Interviewer: The target is an ArpU family transcriptional regulator from Lactobacillaceae: MMRLDPPDNREVDYSKTRNNVTNWFDTEYSKYQRLANIPVISSVRLSLAPKGTASANSVEDMNVNRANAKQVLEFVEAVINSLGDYKPFLEARYIKKLQTWQIEERLGFGHSQTQTRIRKACALFAQTMDMTAGTQLTAYKD

The starting antibody Fv, numbered sequentially along its heavy (H:) and light (L:) chains, is: VH: QVQLVQSGAEVKKPGSSVKVSCKASGGSFFFAVLHWVRQAPGQGLEWIGRIATLLDYTNYNQKFKGRATITADKSTSTAYMELSSLRSEDTAVYYCARDEFETIGLIQYWGQGTLVTVSS VL: QIQLTQSPSSLSASVGDRVTITCSASSSVSYIYWYQQKPGKAPKAWIYYTSNLQSGVPSRFSGSGSGTDYTLTISSLQPEDFATYYCQQLYSYTYTFGGGTKVEIK

Structure prediction before any mutation:
Amino acid sequence: MMRLDPPDNREVDYSKTRNNVTNWFDTEYSKYQRLANIPVISSVRLSLAPKGTASANSVEDMNVNRANAKQVLEFVEAVINSLGDYKPFLEARYIKKLQTWQIEERLGFGHSQTQTRIRKACALFAQTMDMTAGTQLTAYKD
Amino acid sequence: QVQLVQSGAEVKKPGSSVKVSCKASGGSFFFAVLHWVRQAPGQGLEWIGRIATLLDYTNYNQKFKGRATITADKSTSTAYMELSSLRSEDTAVYYCARDEFETIGLIQYWGQGTLVTVSS
Amino acid sequence: QIQLTQSPSSLSASVGDRVTITCSASSSVSYIYWYQQKPGKAPKAWIYYTSNLQSGVPSRFSGSGSGTDYTLTISSLQPEDFATYYCQQLYSYTYTFGGGTKVEIK
Repeated sequence: MMRLDPPDNREVDYSKTRNNVTNWFDTEYSKYQRLANIPVISSVRLSLAPKGTASANSVEDMNVNRANAKQVLEFVEAVINSLGDYKPFLEARYIKKLQTWQIEERLGFGHSQTQTRIRKACALFAQTMDMTAGTQLTAYKD
Repeated sequence: QVQLVQSGAEVKKPGSSVKVSCKASGGSFFFAVLHWVRQAPGQGLEWIGRIATLLDYTNYNQKFKGRATITADKSTSTAYMELSSLRSEDTAVYYCARDEFETIGLIQYWGQGTLVTVSS
Repeated sequence: QIQLTQSPSSLSASVGDRVTITCSASSSVSYIYWYQQKPGKAPKAWIYYTSNLQSGVPSRFSGSGSGTDYTLTISSLQPEDFATYYCQQLYSYTYTFGGGTKVEIK
């Protein structure tokens, strides 16, 4: 079932919410992607490293941070997959990083409908993340 | 299948604290939003608060702010609710419950409840 | 915080009766959720997004409403339907329940 409005009766500011989602993907999501892609470092490799590199405890902290980042990425994937008809718009914009004209061509909608669907996808993503992960992505009108 | 198993009944004196546990199984704990809801004898349901376990984000009923503390331990898949400065009116069955991930606002899965009795 | 007022607080009805329970919100809400609770048991999720039945809920149950006024209706009451029904809403990360409506056998 597609959900366009939040359950909590406040009116969503679609423009501000899209900006918040864009910023979150550019900053926090990108950070989790980088952390998730740090190679696994064993204590054997650490013992061969030059003097002044990370300690064994620091290596364990990096491995834990990588695992936690992977969990966040998996959670975000599950949220995107739950968006139904809006999934392709969010994926195209933020995962594939397509420009608007490429999204229009790929998904077969005009410019106005594409922008509207991206804004609705962002609102649904933001509300789901806020409710299920504890983010603060959704903006509301005064 | 999601299951929530709570700690056993407790008898407490006024002014003390209680900490109730809720062990979750049958789903990803990282996807969990866990609620605490109480029910005084013969009375209705009262929402205390919740924790979104991914980022440890909590929200509380204002009535309980300052007295209730909800935490989660991802390593044991266990949520906790601690209520301090207990009074006789805090006597209730305390439920932990989990949101349905795909249905926003639905408190789908409920633990068996923990009776907390506050008396002198 | 939004207040939910359920009406009536209790009712007596016979098997086969049509039963209607109301839930009134102090200000407009997007959705109402319903729970069924039998004595000594945890609540069960019953209706979500105002009108959608949970899996296993009999089709004699229905939910409706918008804005501030919501209802749960049982078209032909059955023996297993005698329980307390709670409405619930979510606003600004705060969950509230109605006071409950106890449905008793006449």

Designer: All structures and binding outcomes here are computed predictions, not measurements.

Interviewer: Does the binder attach better after H:F31V?

Designer: No, it is predicted to attach less well. H:Phe31 in CDR-H1 rests against the target's helical Phe75 and Ala78. With valine, the binder cannot be placed reliably, so lost hydrophobic contact is only a possible cause. The start remains our reference.

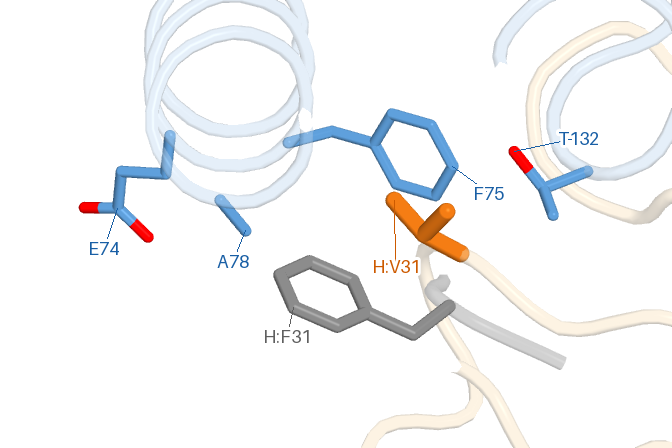
H:F31V laid onto the earlier pose near target Phe75 and Ala78, with the old side chain gray, the new orange and target residues blue. Each close-up shows one of several predicted models, with close polar atoms joined by dashes; a bond that most other predictions lack is treated as absent in the text.

Interviewer: Does H:F30S+H:F31W+H:E102W help or harm binding?

Designer: It harms predicted binding severely. The two phenylalanines cover target Gln71, Phe75 and Ala78, while H:Glu102 has no steady partner. The variant's pose is uncertain, and no single replacement can be blamed.

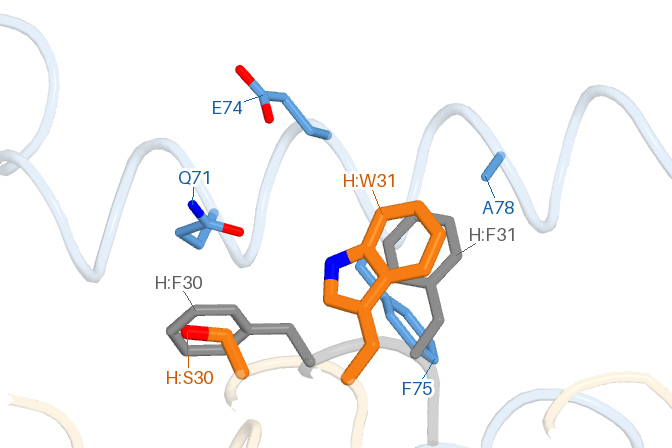
H:F30S+H:F31W near target Gln71, Phe75 and Ala78.

Interviewer: What is the expected effect of H:Y57R?

Designer: It is expected to enhance binding, and becomes the reference. In CDR-H2, tyrosine simply lies against target Gly134. Arginine keeps that contact, hydrogen-bonds to the glycine's backbone and reaches target Gln136. H:Leu55 gains a backbone bond to target Ala133, though H:Phe101 loses target Thr132. A long, flexible hydrogen-bond donor seems to suit this target loop.

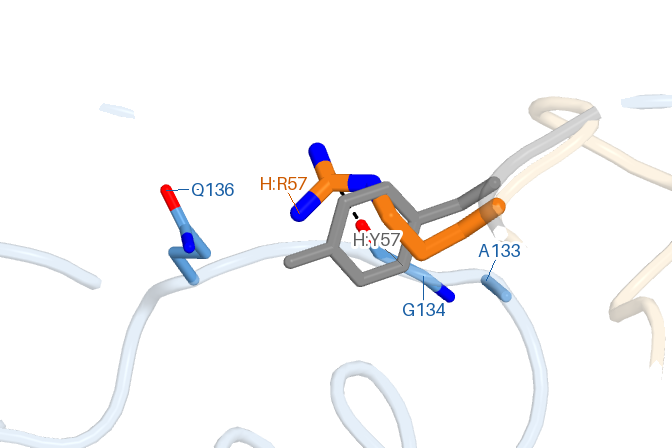
H:Y57R beside target Ala133, Gly134 and Gln136.

Interviewer: On this reference, would H:F31V hurt?

Designer: No, here it is predicted to help, and it is carried forward. Phenylalanine touches target Glu74, Phe75 and Ala78; valine meets Val72 and Phe75. H:Phe30 moves from target Gln71 to Val72, while H:Leu54 loses Val72 and Phe75. Only H:Arg57 separates this variant from the earlier valine one, so the effect apparently depends on context.

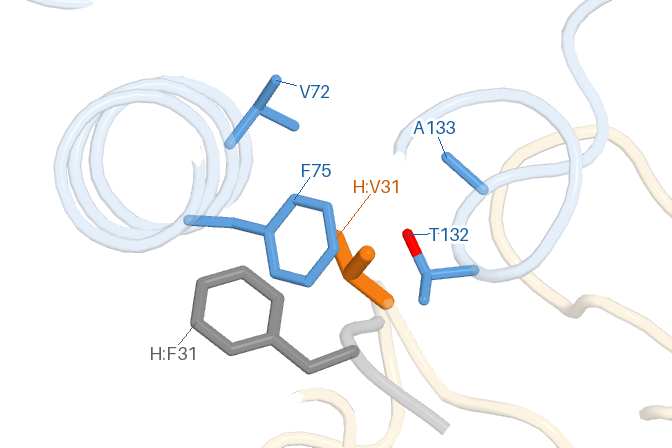
H:F31V near target Val72 and Phe75, with the old binder laid onto the new pose.

Interviewer: True or false: L:Y93G would boost affinity.

Designer: False; predicted affinity falls sharply. L:Tyr93 in CDR-L3 lies against target Asp130 and Met131, whereas glycine only grazes Met131. The pose shifts, and H:Arg50 stops nestling against that methionine. Removing the ring probably costs both contact surface and loop rigidity.

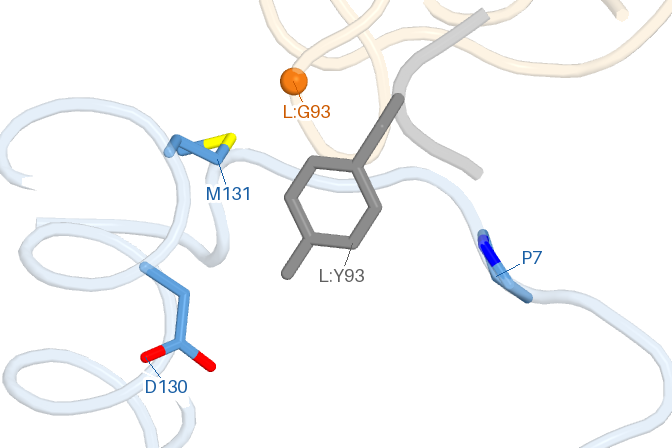
L:Y93G near target Pro7, Asp130 and Met131.

Interviewer: Should H:V31Y be considered a gain-of-binding variant?

Designer: No, it loses predicted binding. Valine touches target Val72 and Phe75, but tyrosine keeps only Phe75. H:Ser28 also loses its hydrogen bond to target Gln71, although H:Leu54 gains contacts. In this background, a compact branched side chain seems to fit the helix better.

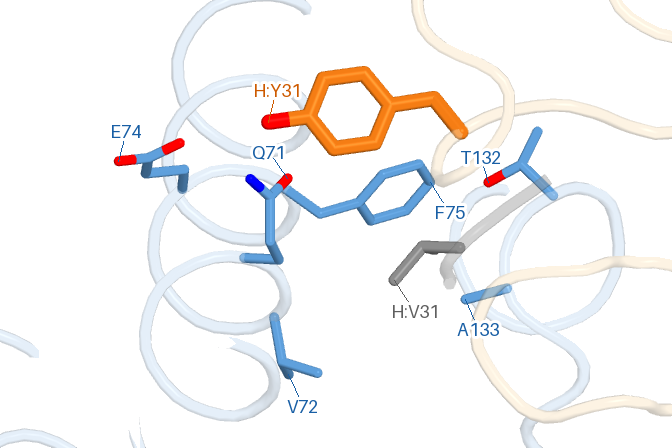
H:V31Y beside target Gln71, Val72 and Phe75.

Interviewer: Does the binder attach better after H:A52I?

Designer: No, it is modelled as attaching far less well. H:Ala52 sits against target Ala133, and isoleucine extends to Thr132 and Gly134 too. However, H:Arg50 loses its packing with target Met131, and H:Ile104 with target Leu4. The added bulk may crowd a close fit.

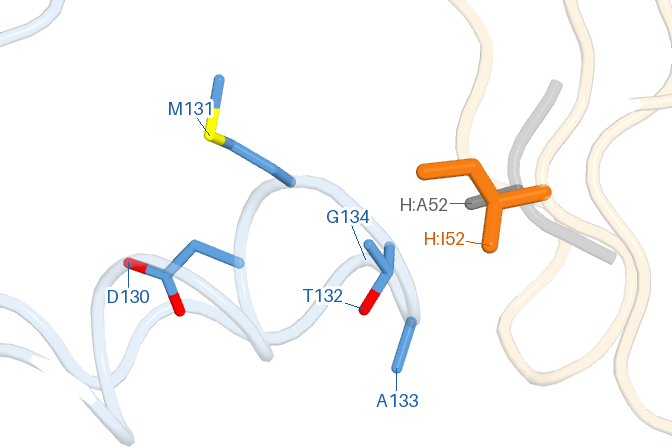
H:A52I against target Thr132, Ala133 and Gly134.

Interviewer: Tell me plainly whether L:Y31S+L:S92G+L:Y95P helps or harms.

Designer: It harms computed binding. L:Tyr31 and L:Ser92 hydrogen-bond to the backbone of target Arg3 and Pro7, respectively, while their replacements only brush the target. Proline loses L:Tyr95's faint contact with target Met131, and the pose shifts. A looser hold on the target's N-terminal loop is plausible, but the three effects cannot be separated.

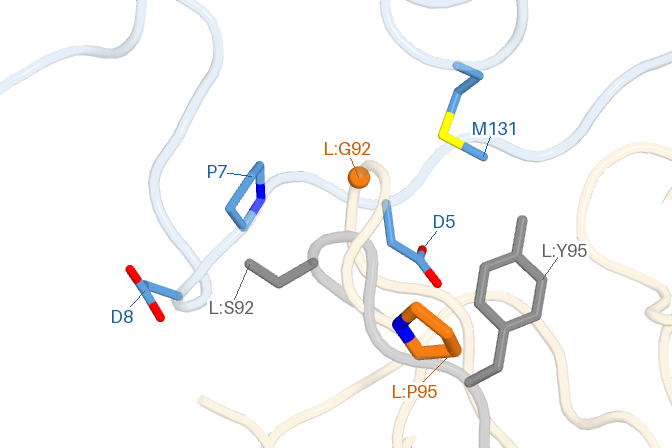
L:S92G+L:Y95P near target Pro7 and Met131.

Interviewer: What effect is expected from H:V31I+H:L55Y+H:I104P?

Designer: It is expected to enhance binding, and becomes the reference. H:Ile31 keeps target Val72 and Phe75 and adds Gln71. Where leucine touches only target Thr135, H:Tyr55 also meets Gly134, hydrogen-bonds to Trp24 and Glu28, and pairs its backbone with Ala133. H:Pro104 trades target Leu4 and Met131 for Met2. Tyrosine's reach and hydroxyl offer a likely explanation, but the credit belongs to the set.

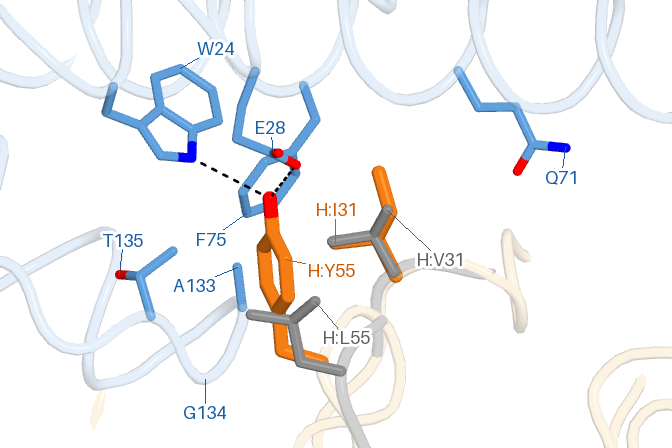
H:V31I+H:L55Y near target Trp24, Glu28, Gln71 and Phe75.

Interviewer: Would H:F101W+L:V29A+L:Y93W hurt how the binder sticks?

Designer: No, no real effect is predicted, so the reference stays. H:Trp101 in CDR-H3 retains phenylalanine's contacts with target Phe75, Ala78, Val79 and Thr132, adding Ser82. L:Trp93 keeps target Asp130 and Met131 and adds Pro7. Neither L:Val29 nor its replacement makes steady contact. Larger rings seem tolerated, with gains perhaps offset by losses such as L:Tyr91's hydrogen bond to target Asn9.

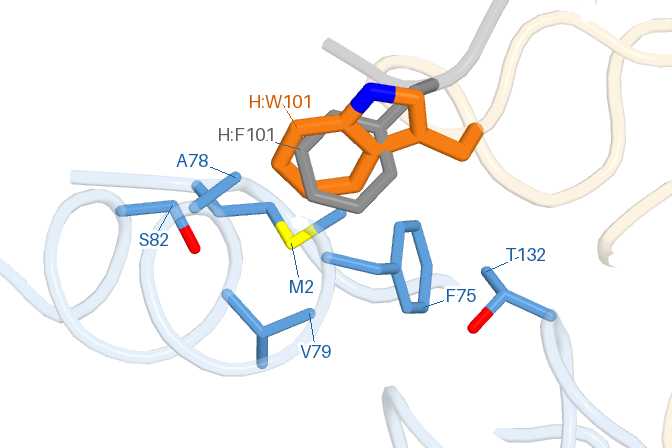
H:F101W among target Phe75, Ala78, Val79 and Ser82.

Interviewer: True or false: H:A52M+H:L54F+H:R57L would boost affinity.

Designer: False; modelled affinity drops steeply. H:Met52 spreads from target Ala133 to Met131 and Gly134, and H:Phe54 adds target Tyr32. But H:Leu57 lacks arginine's hydrogen bond, now to the backbone of target Thr135, and H:Tyr55 loses its bond to target Ala133. As with H:Ile52, H:Arg50 loses packing against target Met131. Crowding and lost polar contacts may both contribute.

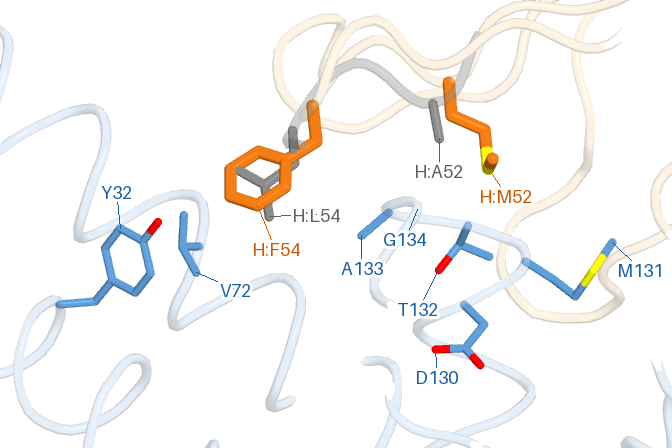
H:A52M+H:L54F near target Tyr32, Met131 and Ala133.

Interviewer: Is H:A32V+H:P104R+L:S92G a gain-of-binding variant?

Designer: Yes, it gains predicted binding and becomes the reference. Proline touches only target Met2, while H:Arg104 also stretches along Thr128, Met131 and Thr132. H:Phe101 gains target Ser82 and Thr128. H:Val32 loses alanine's faint contact with target Thr132, and L:Gly92 only skims the target's Pro7 region, where serine sits more closely. Arginine's long side chain may fill space beside the helix, though no variant isolates it.

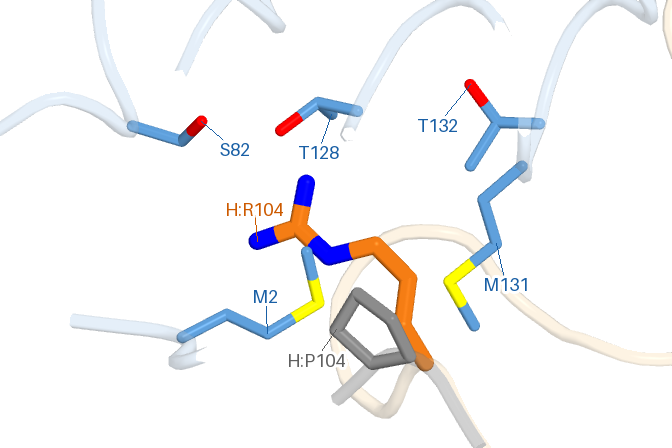
H:P104R beside target Met2, Thr128, Met131 and Thr132.

Interviewer: Does the binder attach better after H:Y55R+H:R57N+H:F101L?

Designer: No, it is predicted to attach much less well. H:Arg55 loses tyrosine's hydrogen bonds and hardly reaches the target. H:Asn57 keeps target Gly134 but not the bond to Thr135. H:Leu101 retains only target Ala78 and Val79 from phenylalanine's broad patch. Any of these losses could matter.

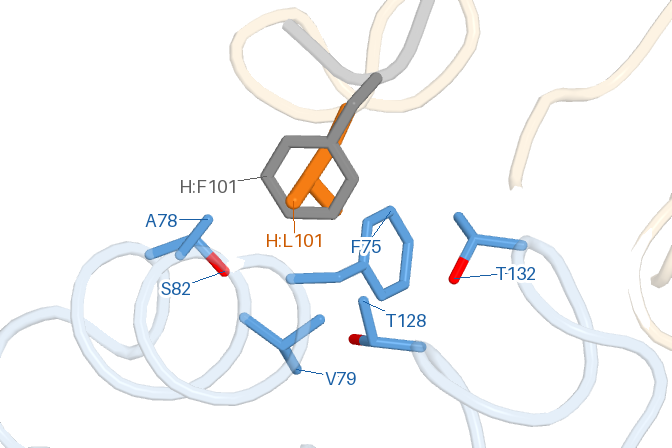
H:F101L among target Phe75, Ala78, Val79 and Thr132.

Interviewer: Does H:Y55H help or harm?

Designer: It harms predicted binding. Histidine keeps contact with target Thr135 but loses Gly134 and the hydrogen bonds to Trp24, Glu28 and Ala133. Although aromatic and polar, it is probably too short to bridge the target's loop and helix as tyrosine does.

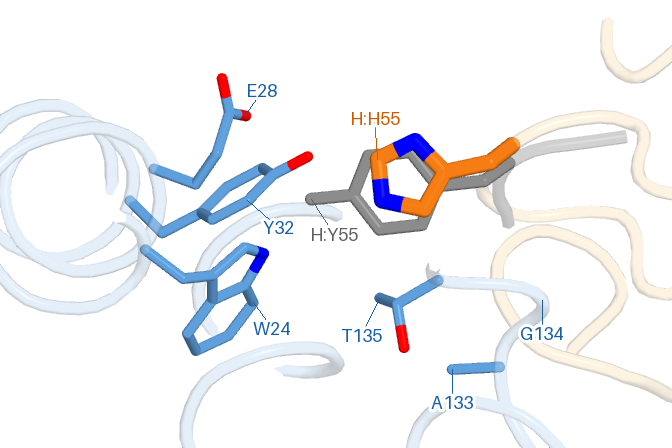
H:Y55H near target Trp24, Glu28 and Thr135.

Interviewer: Which design ranks best overall?

Designer: The one carrying H:F31I+H:A32V+H:L55Y+H:Y57R+H:I104R+L:S92G, which is predicted to bind far better than the start, with a confidently modelled interface: VH: QVQLVQSGAEVKKPGSSVKVSCKASGGSFFIVVLHWVRQAPGQGLEWIGRIATLYDRTNYNQKFKGRATITADKSTSTAYMELSSLRSEDTAVYYCARDEFETRGLIQYWGQGTLVTVSS VL: QIQLTQSPSSLSASVGDRVTITCSASSSVSYIYWYQQKPGKAPKAWIYYTSNLQSGVPSRFSGSGSGTDYTLTISSLQPEDFATYYCQQLYGYTYTFGGGTKVEIK

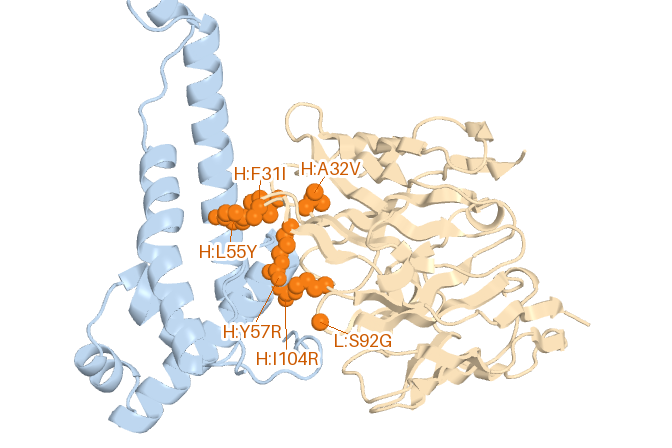
The final complex, with the target pale blue, the binder pale orange and side chains that differ from the start as orange spheres.

Interviewer: What does this target want from a binder?

Designer: The predictions favor hydrophobic cover for the target helix from Gln71 to Ser82: a branched residue like H:Ile31, given H:Arg57, and a large aromatic like H:Phe101. Around target Met131, they favor a ring like L:Tyr93 and, less certainly, the long H:Arg104. Along the target's Gly134 loop, they favor hydrogen bonding, with H:Arg57 addressing the backbone and H:Tyr55 reaching across to target Trp24 and Glu28. They argue against enlarging H:Ala52, shortening H:Tyr55 or stripping the ring from L:Tyr93.